# Editing a nanobody against a DUF4440 protein

The starting design was a nanobody modelled against a DUF4440 domain-containing protein from Actinomycetota. All structures and binding effects described here were computed, and none was measured.

Target sequence: MALIDDLLELERGFWASAGTTSYYETHMSDNGLCVFSFGHLDKEGTKAGVESAGPWTHFDFNDIQVHVLDDHAATISYRADADRDGKPYRAMVTSVYSRATGKWQLVVHQQTELAET

Starting nanobody: QVQLQESGGGLVQTGGSLRLSCKASGRTFKYLAAAWSRQAPGKQREFVASIGPSGIKIYYSGSVKGRFTVSRDNAKETVYLQMNDLKPEDSAVYYCAATSPFLFGGSNDDYQYWGRGTQVTVSS

This is the structural model for those sequences.
């Protein structure tokens, strides 16, 4: 599969796995970091927050771009348009992946929340 | 899974100050957002202030902004509300609350866990 398809599958996996932790255990680096408007979460904090927030009702990705940094590192960026329990959520997203361990794992994830109209 | 216990309530004169504490039990408290709300007799519960897990994102209601300060000490698993320039209309039972950092905001409906409350009475 093309690199864009591989990274998209991983990103969709993270969003589809909200409300549970097993996907994060497997696909997020142990030293991974997620960045939000409320601050940083490490891997344990991200798992706890996602589990307690619960699943998305639906989500879509738009304006997808992949940048290759080297043989072991790439980024994927997109606009997420989502809804949880009737509350819309929109963000610009960038995720940094590394395969230094032999498989792609999320190392950094940042969401820039877009304002509601 | 999270238990919250408020303390520090009492009787205070108008213009005075009071500091509330909310002690949490639970391994994940440092990853949760926390809030304060209040309820006076015969009134609906009113959101007061909230603070994200790292202390960066903070919300205040308009009625308390500039007079109240919310803060937290994650090592002590405690959230604080410093209340300055107190007025009789600040008299209420004050409740501590917590929720996911992905859900928190300026509304009581955003919060999943609630304490039992502590009484604050501001005398004229």

Numbering runs sequentially along each chain, with no antibody scheme, and residues are the binder's unless marked as the target's.

The nanobody lay across a target helix and the neighbouring strands and loop. CDR1 placed Y31 against target E44 and G45, while CDR2 met target S37 and F38. In CDR3, S100 hydrogen-bonded to the helix, F102 nestled among target F36, F38, L41, G49, V50 and A53, and D110 paired with target K87. Each mutant was built on the incumbent, the best design so far, and compared with it.

## 1. Y31F and F102I

The predicted effect of Y31F with F102I on binding was a large reduction. The edits removed a hydroxyl beside target E44 and an aromatic ring from the hydrophobic patch around target F38. No reliable pose emerged, and the loss could not be assigned to either edit.

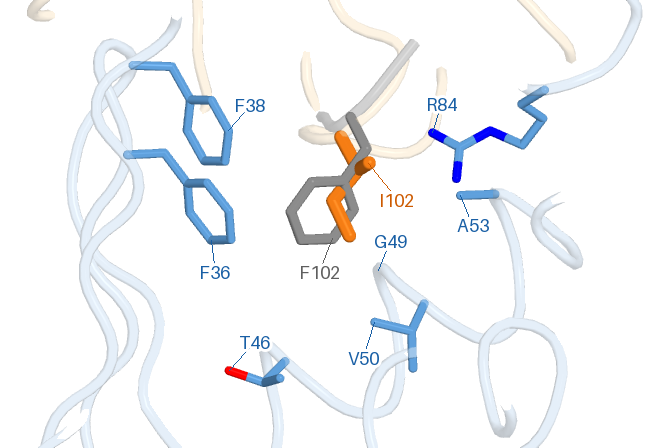
F102I near target F36, F38 and V50, with the old side chain gray, the new one orange and target residues blue. The close-ups each come from a single predicted structure, whose polar contacts are dashed; a bond that most other predictions lack is treated as absent in the text.

## 2. T28L

The T28L form was predicted to grip the target more tightly and became the incumbent. In CDR1, threonine had made no lasting contact, whereas leucine rested against target E44, and neighbouring R27 gained a salt bridge to that glutamate. The longer nonpolar side chain may have helped seat the loop.

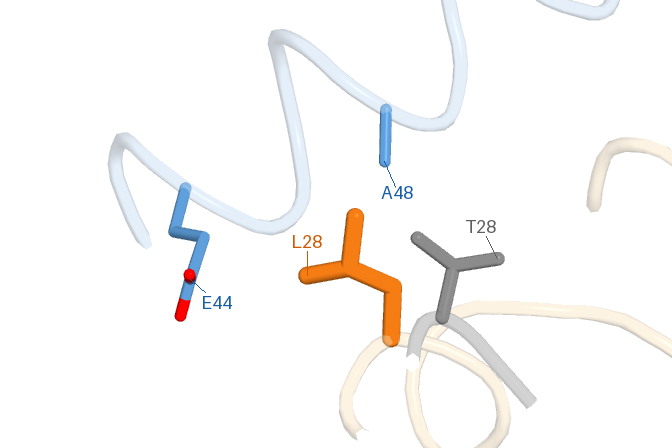
T28L with target E44 and A48.

## 3. S100Y and D110G

For predicted binding, S100Y with D110G was strongly detrimental. Tyrosine still lay on the helix but lacked serine's hydrogen bond to the target G49 backbone, and Q112 lost its bond to the target S52 backbone. Glycine gave up only a marginal contact with target K87. Crowding at position 100 was a plausible but unisolated cause.

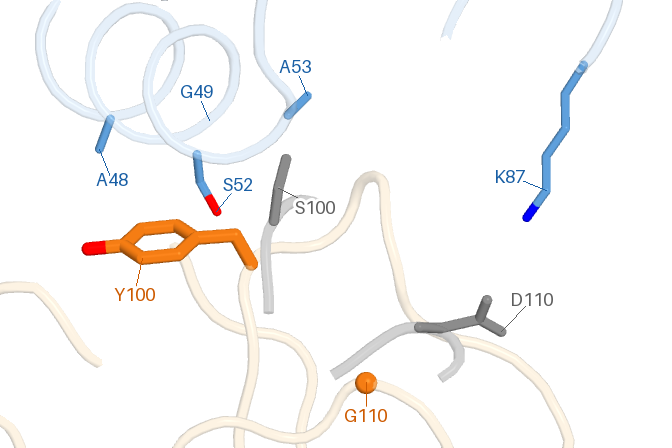
S100Y and D110G with target G49, S52 and K87.

## 4. N108T

The computed effect of N108T was neutral, so the incumbent stayed. Neither asparagine nor threonine at this CDR3 position made steady contact with the target.

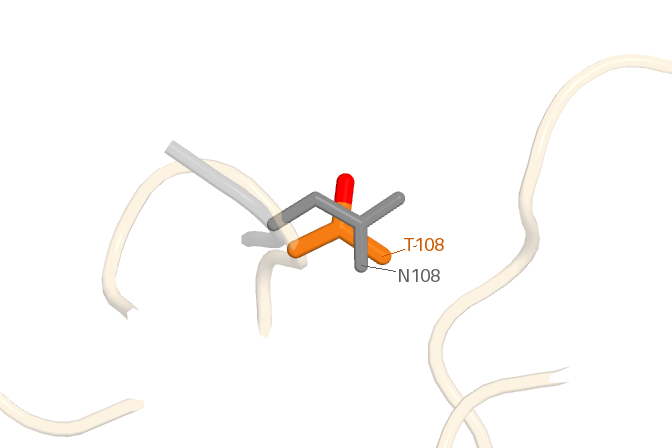
N108T, with no target residue close enough to draw.

## 5. L103R and F104D

The L103R and F104D form was predicted to grip about as tightly as the incumbent and was not kept. Leucine had rested on target A53. Arginine added a hydrogen bond to its backbone and a salt bridge to target D85, but approached the like-charged target R84. Aspartate lost phenylalanine's contact with target F38. Gains and losses may have cancelled.

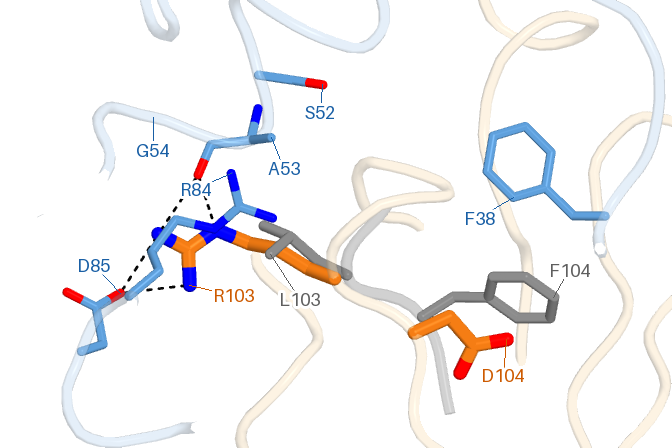
L103R and F104D with target F38, A53, R84 and D85.

## 6. L28R and S100E

For modelled binding, L28R with S100E was severely detrimental, leaving no trustworthy pose. Arginine replaced the leucine against target E44, and glutamate replaced the serine bonded to the target G49 backbone. Glutamate cannot normally donate a hydrogen bond, which may have mattered.

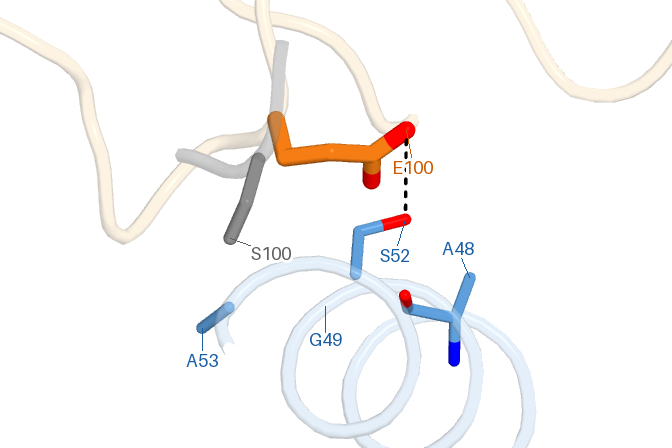
S100E with target G49, S52 and A53.

## 7. L32F and K57V

The predicted effect of L32F with K57V was an improvement, and both edits were carried forward. In CDR1, phenylalanine packed against target S52, which leucine had only grazed, and Q112 gained a hydrogen bond to that serine. In CDR2, valine gave up lysine's hydrogen bond to target S37 and only brushed target F38. Fuller packing on the helix may have outweighed that loss, though neither edit was tested alone.

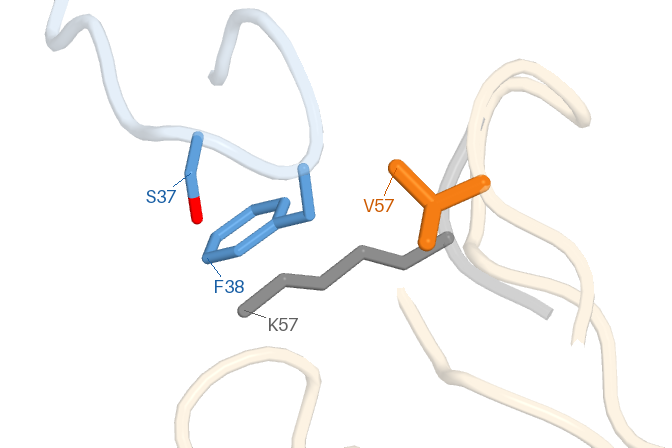
K57V with target S37 and F38.

## 8. G106R, S107D and N108T

The form with G106R, S107D and N108T was predicted to grip more tightly and became the incumbent. None of the original CDR3 residues had steadily touched the target. Aspartate now formed a salt bridge with target K87, while arginine and threonine made no lasting contact. The charge pair was the likeliest explanation, although an effect of the other edits on loop shape remained possible.

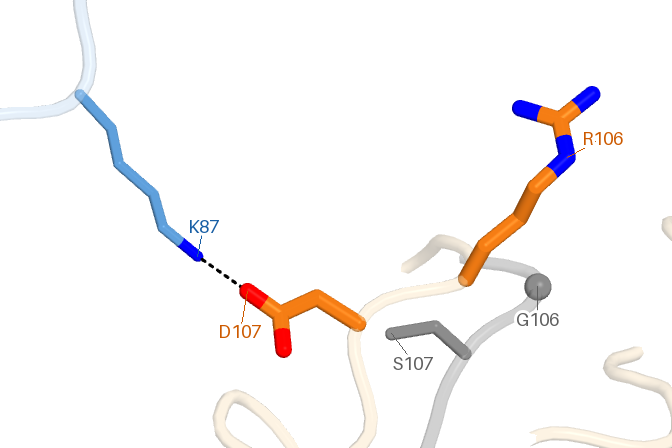
S107D and G106R with target K87.

## 9. L28K, V57I and F102W

For predicted binding, combining L28K, V57I and F102W was highly detrimental, and no dependable pose was found. Lysine replaced the leucine on target E44, and isoleucine enlarged a peripheral side chain. Tryptophan may have been too bulky for phenylalanine's niche, but its contribution was not isolated.

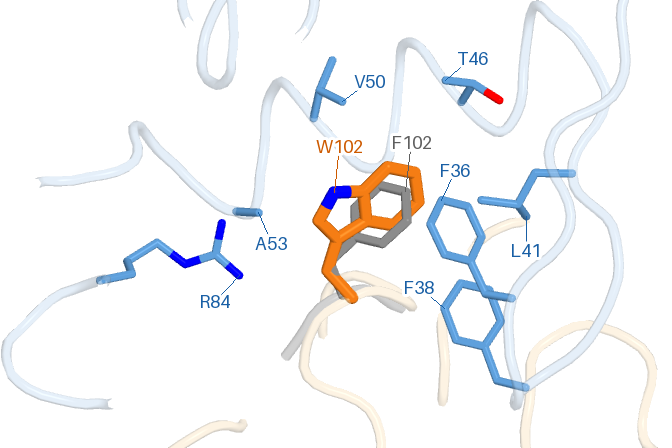
F102W with target F36, F38, L41 and V50.

## 10. Y31N

The computed effect of Y31N was a large reduction in binding. In the incumbent, tyrosine packed against target D42, E44 and G45 and hydrogen-bonded to both acidic residues. Asparagine touched only the glycine, suggesting that polarity without tyrosine's reach and broad ring was insufficient.

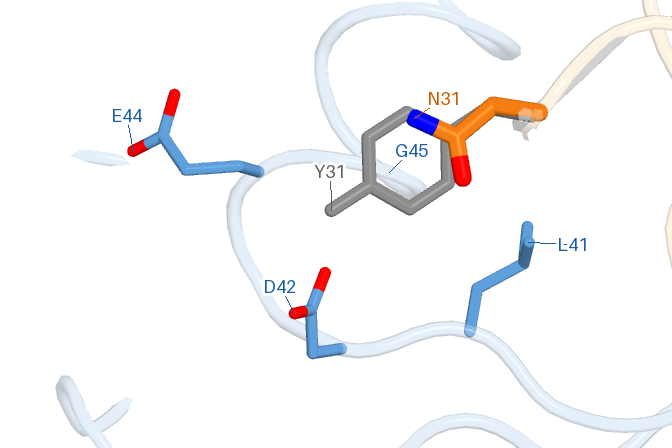
Y31N with target D42, E44 and G45.

## 11. R27Y and P101I

The R27Y and P101I form was predicted to grip far less tightly and had no reliable pose. Tyrosine could not reproduce arginine's salt bridge with target E44. Isoleucine replaced a proline that lay against target F38 and G49 and probably stiffened CDR3. Either edit could have been responsible.

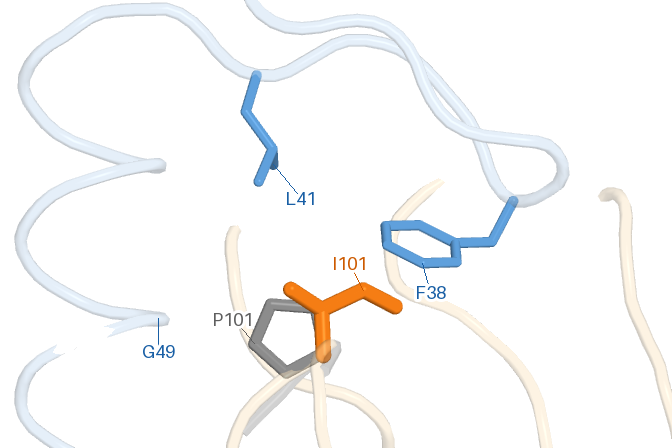
P101I with target F38, L41 and G49.

## 12. F102I

For modelled binding, F102I alone was detrimental. Isoleucine kept the helix contacts at target G49, V50 and A53 but lost target F36, F38 and L41. S54 also lost its hydrogen bond to the target F38 backbone, and new packing by V57 and P101 did not compensate. The flat ring apparently spanned the patch as a shorter, branched side chain could not.

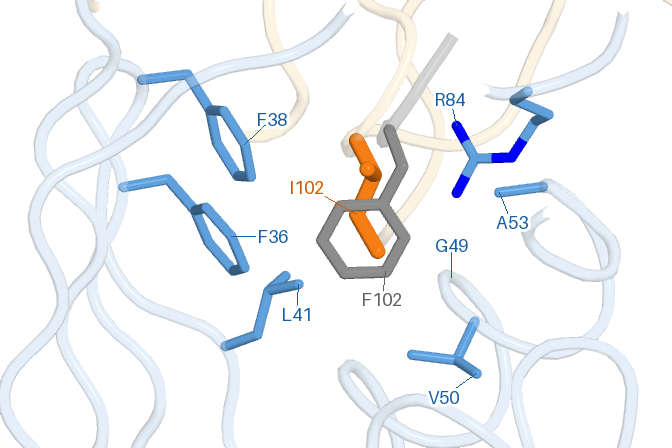
F102I with target F36, F38, L41 and V50.

## 13. L28D and F102E

The predicted effect of L28D with F102E was a steep reduction in binding, with no credible pose. Aspartate risked repelling target E44, and glutamate put a charge where phenylalanine had met nonpolar side chains. Both looked unfavourable, but their effects could not be separated.

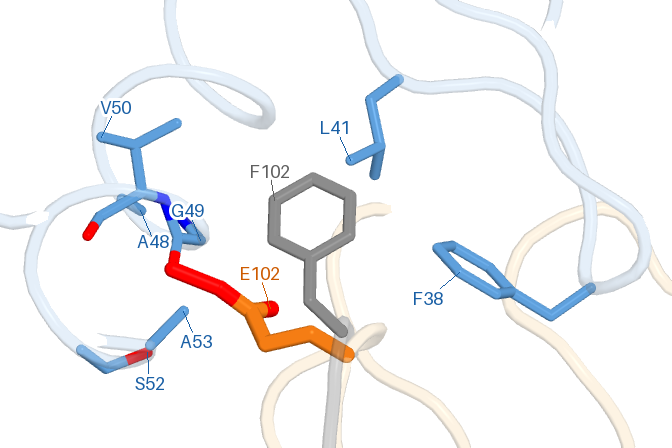
F102E with target F38, L41, V50 and A53.

## 14. Y31S and L103K

The Y31S and L103K form was predicted to grip much less tightly. Serine, like asparagine, kept only target G45, and R27 lost its salt bridge to target E44. Lysine added a hydrogen bond to the target A53 backbone and a salt bridge to target D85. Given the Y31N result, losing tyrosine probably dominated.

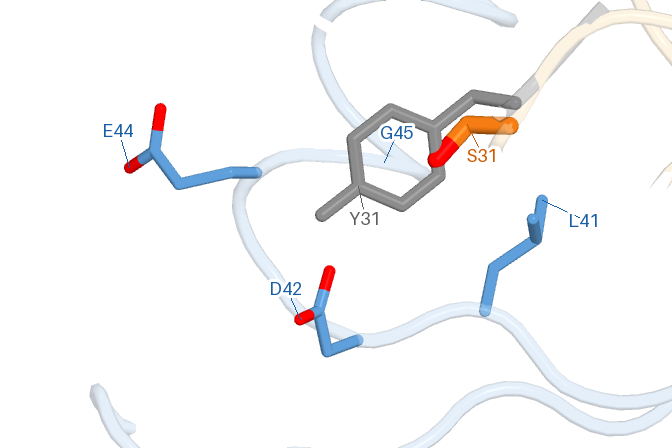
Y31S with target D42, E44 and G45.

## 15. P101D

For computed binding, P101D was strongly detrimental. Aspartate exchanged proline's packing on target F38 and G49 for contact with target A53 and a salt bridge to target R84. S100 shifted its hydrogen bond from target G49 to A48, and both it and F32 left target S52. The new charge pair seemingly came at the cost of the loop's fit.

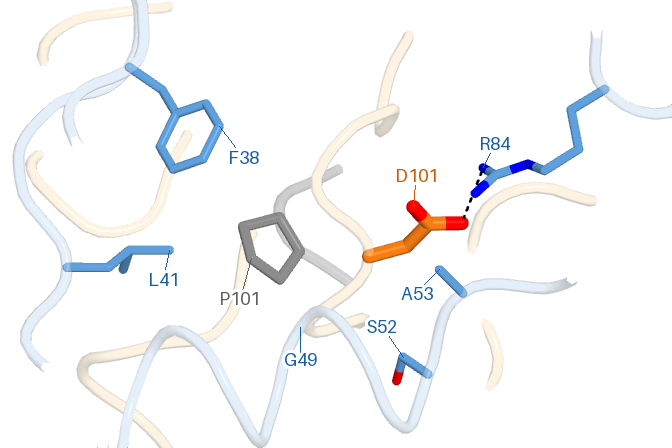
P101D with target F38, G49, A53 and R84.

## 16. R27Y, P53I and L103R

The predicted effect of R27Y, P53I and L103R together was a large reduction in binding. Tyrosine lost arginine's salt bridge to target E44, while Y31 and Q112 lost hydrogen bonds to target E44 and S52, respectively. In CDR2, isoleucine kept proline's contact with target F38 and added target L41. R103 again paired with target D85 near target R84. Since L103R had appeared in a neutral mutant, the other edits were the stronger suspects.

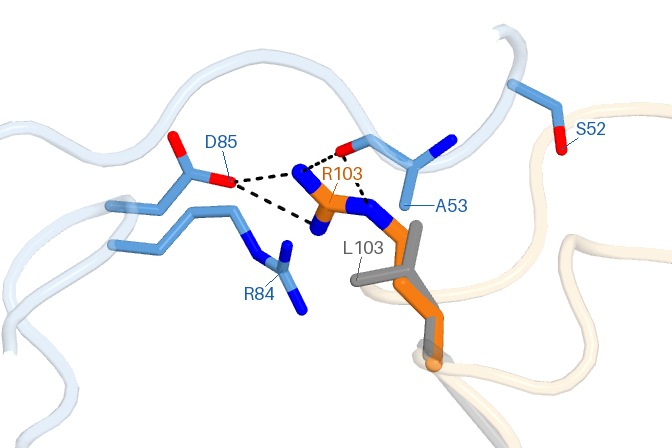
L103R with target A53, R84 and D85.

## The final design

The best design was mutant 8, carrying T28L, L32F, K57V, G106R, S107D and N108T. It had a confidently modelled interface and was predicted to bind far better than the start.

Final nanobody: QVQLQESGGGLVQTGGSLRLSCKASGRLFKYFAAAWSRQAPGKQREFVASIGPSGIVIYYSGSVKGRFTVSRDNAKETVYLQMNDLKPEDSAVYYCAATSPFLFGRDTDDYQYWGRGTQVTVSS

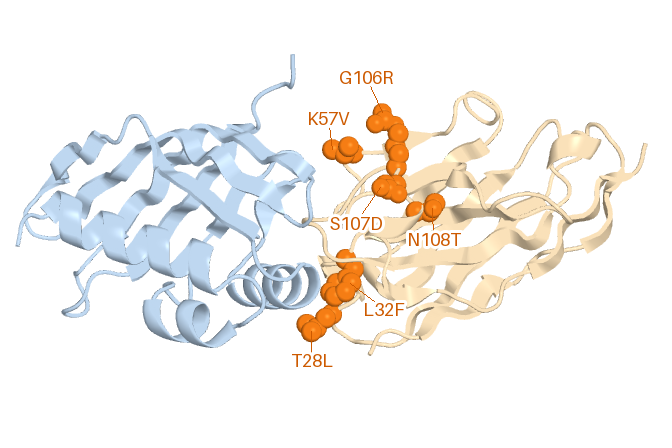
The final complex, with the target pale blue, the binder pale orange and side chains that differ from the start as orange spheres.

## What this target wants

The predictions favoured phenylalanine at 102, spanning the hydrophobic patch around target F38, with proline at 101 beside it. At the target's acidic D42 and E44, they favoured tyrosine at 31 for reach and hydrogen bonding, supported by leucine at 28. Evidence from combined edits also pointed to arginine at 27 for target E44, a small hydrogen-bond donor at 100 and phenylalanine at 32 against the helix, and aspartate at 107 for target K87.

The predictions argued against shortening Y31, replacing the F102 ring or putting an acid at 101. Charges at 28 and bulk at 100 were suspect, though never tested alone. Added salt bridges were favoured only where the core packing survived.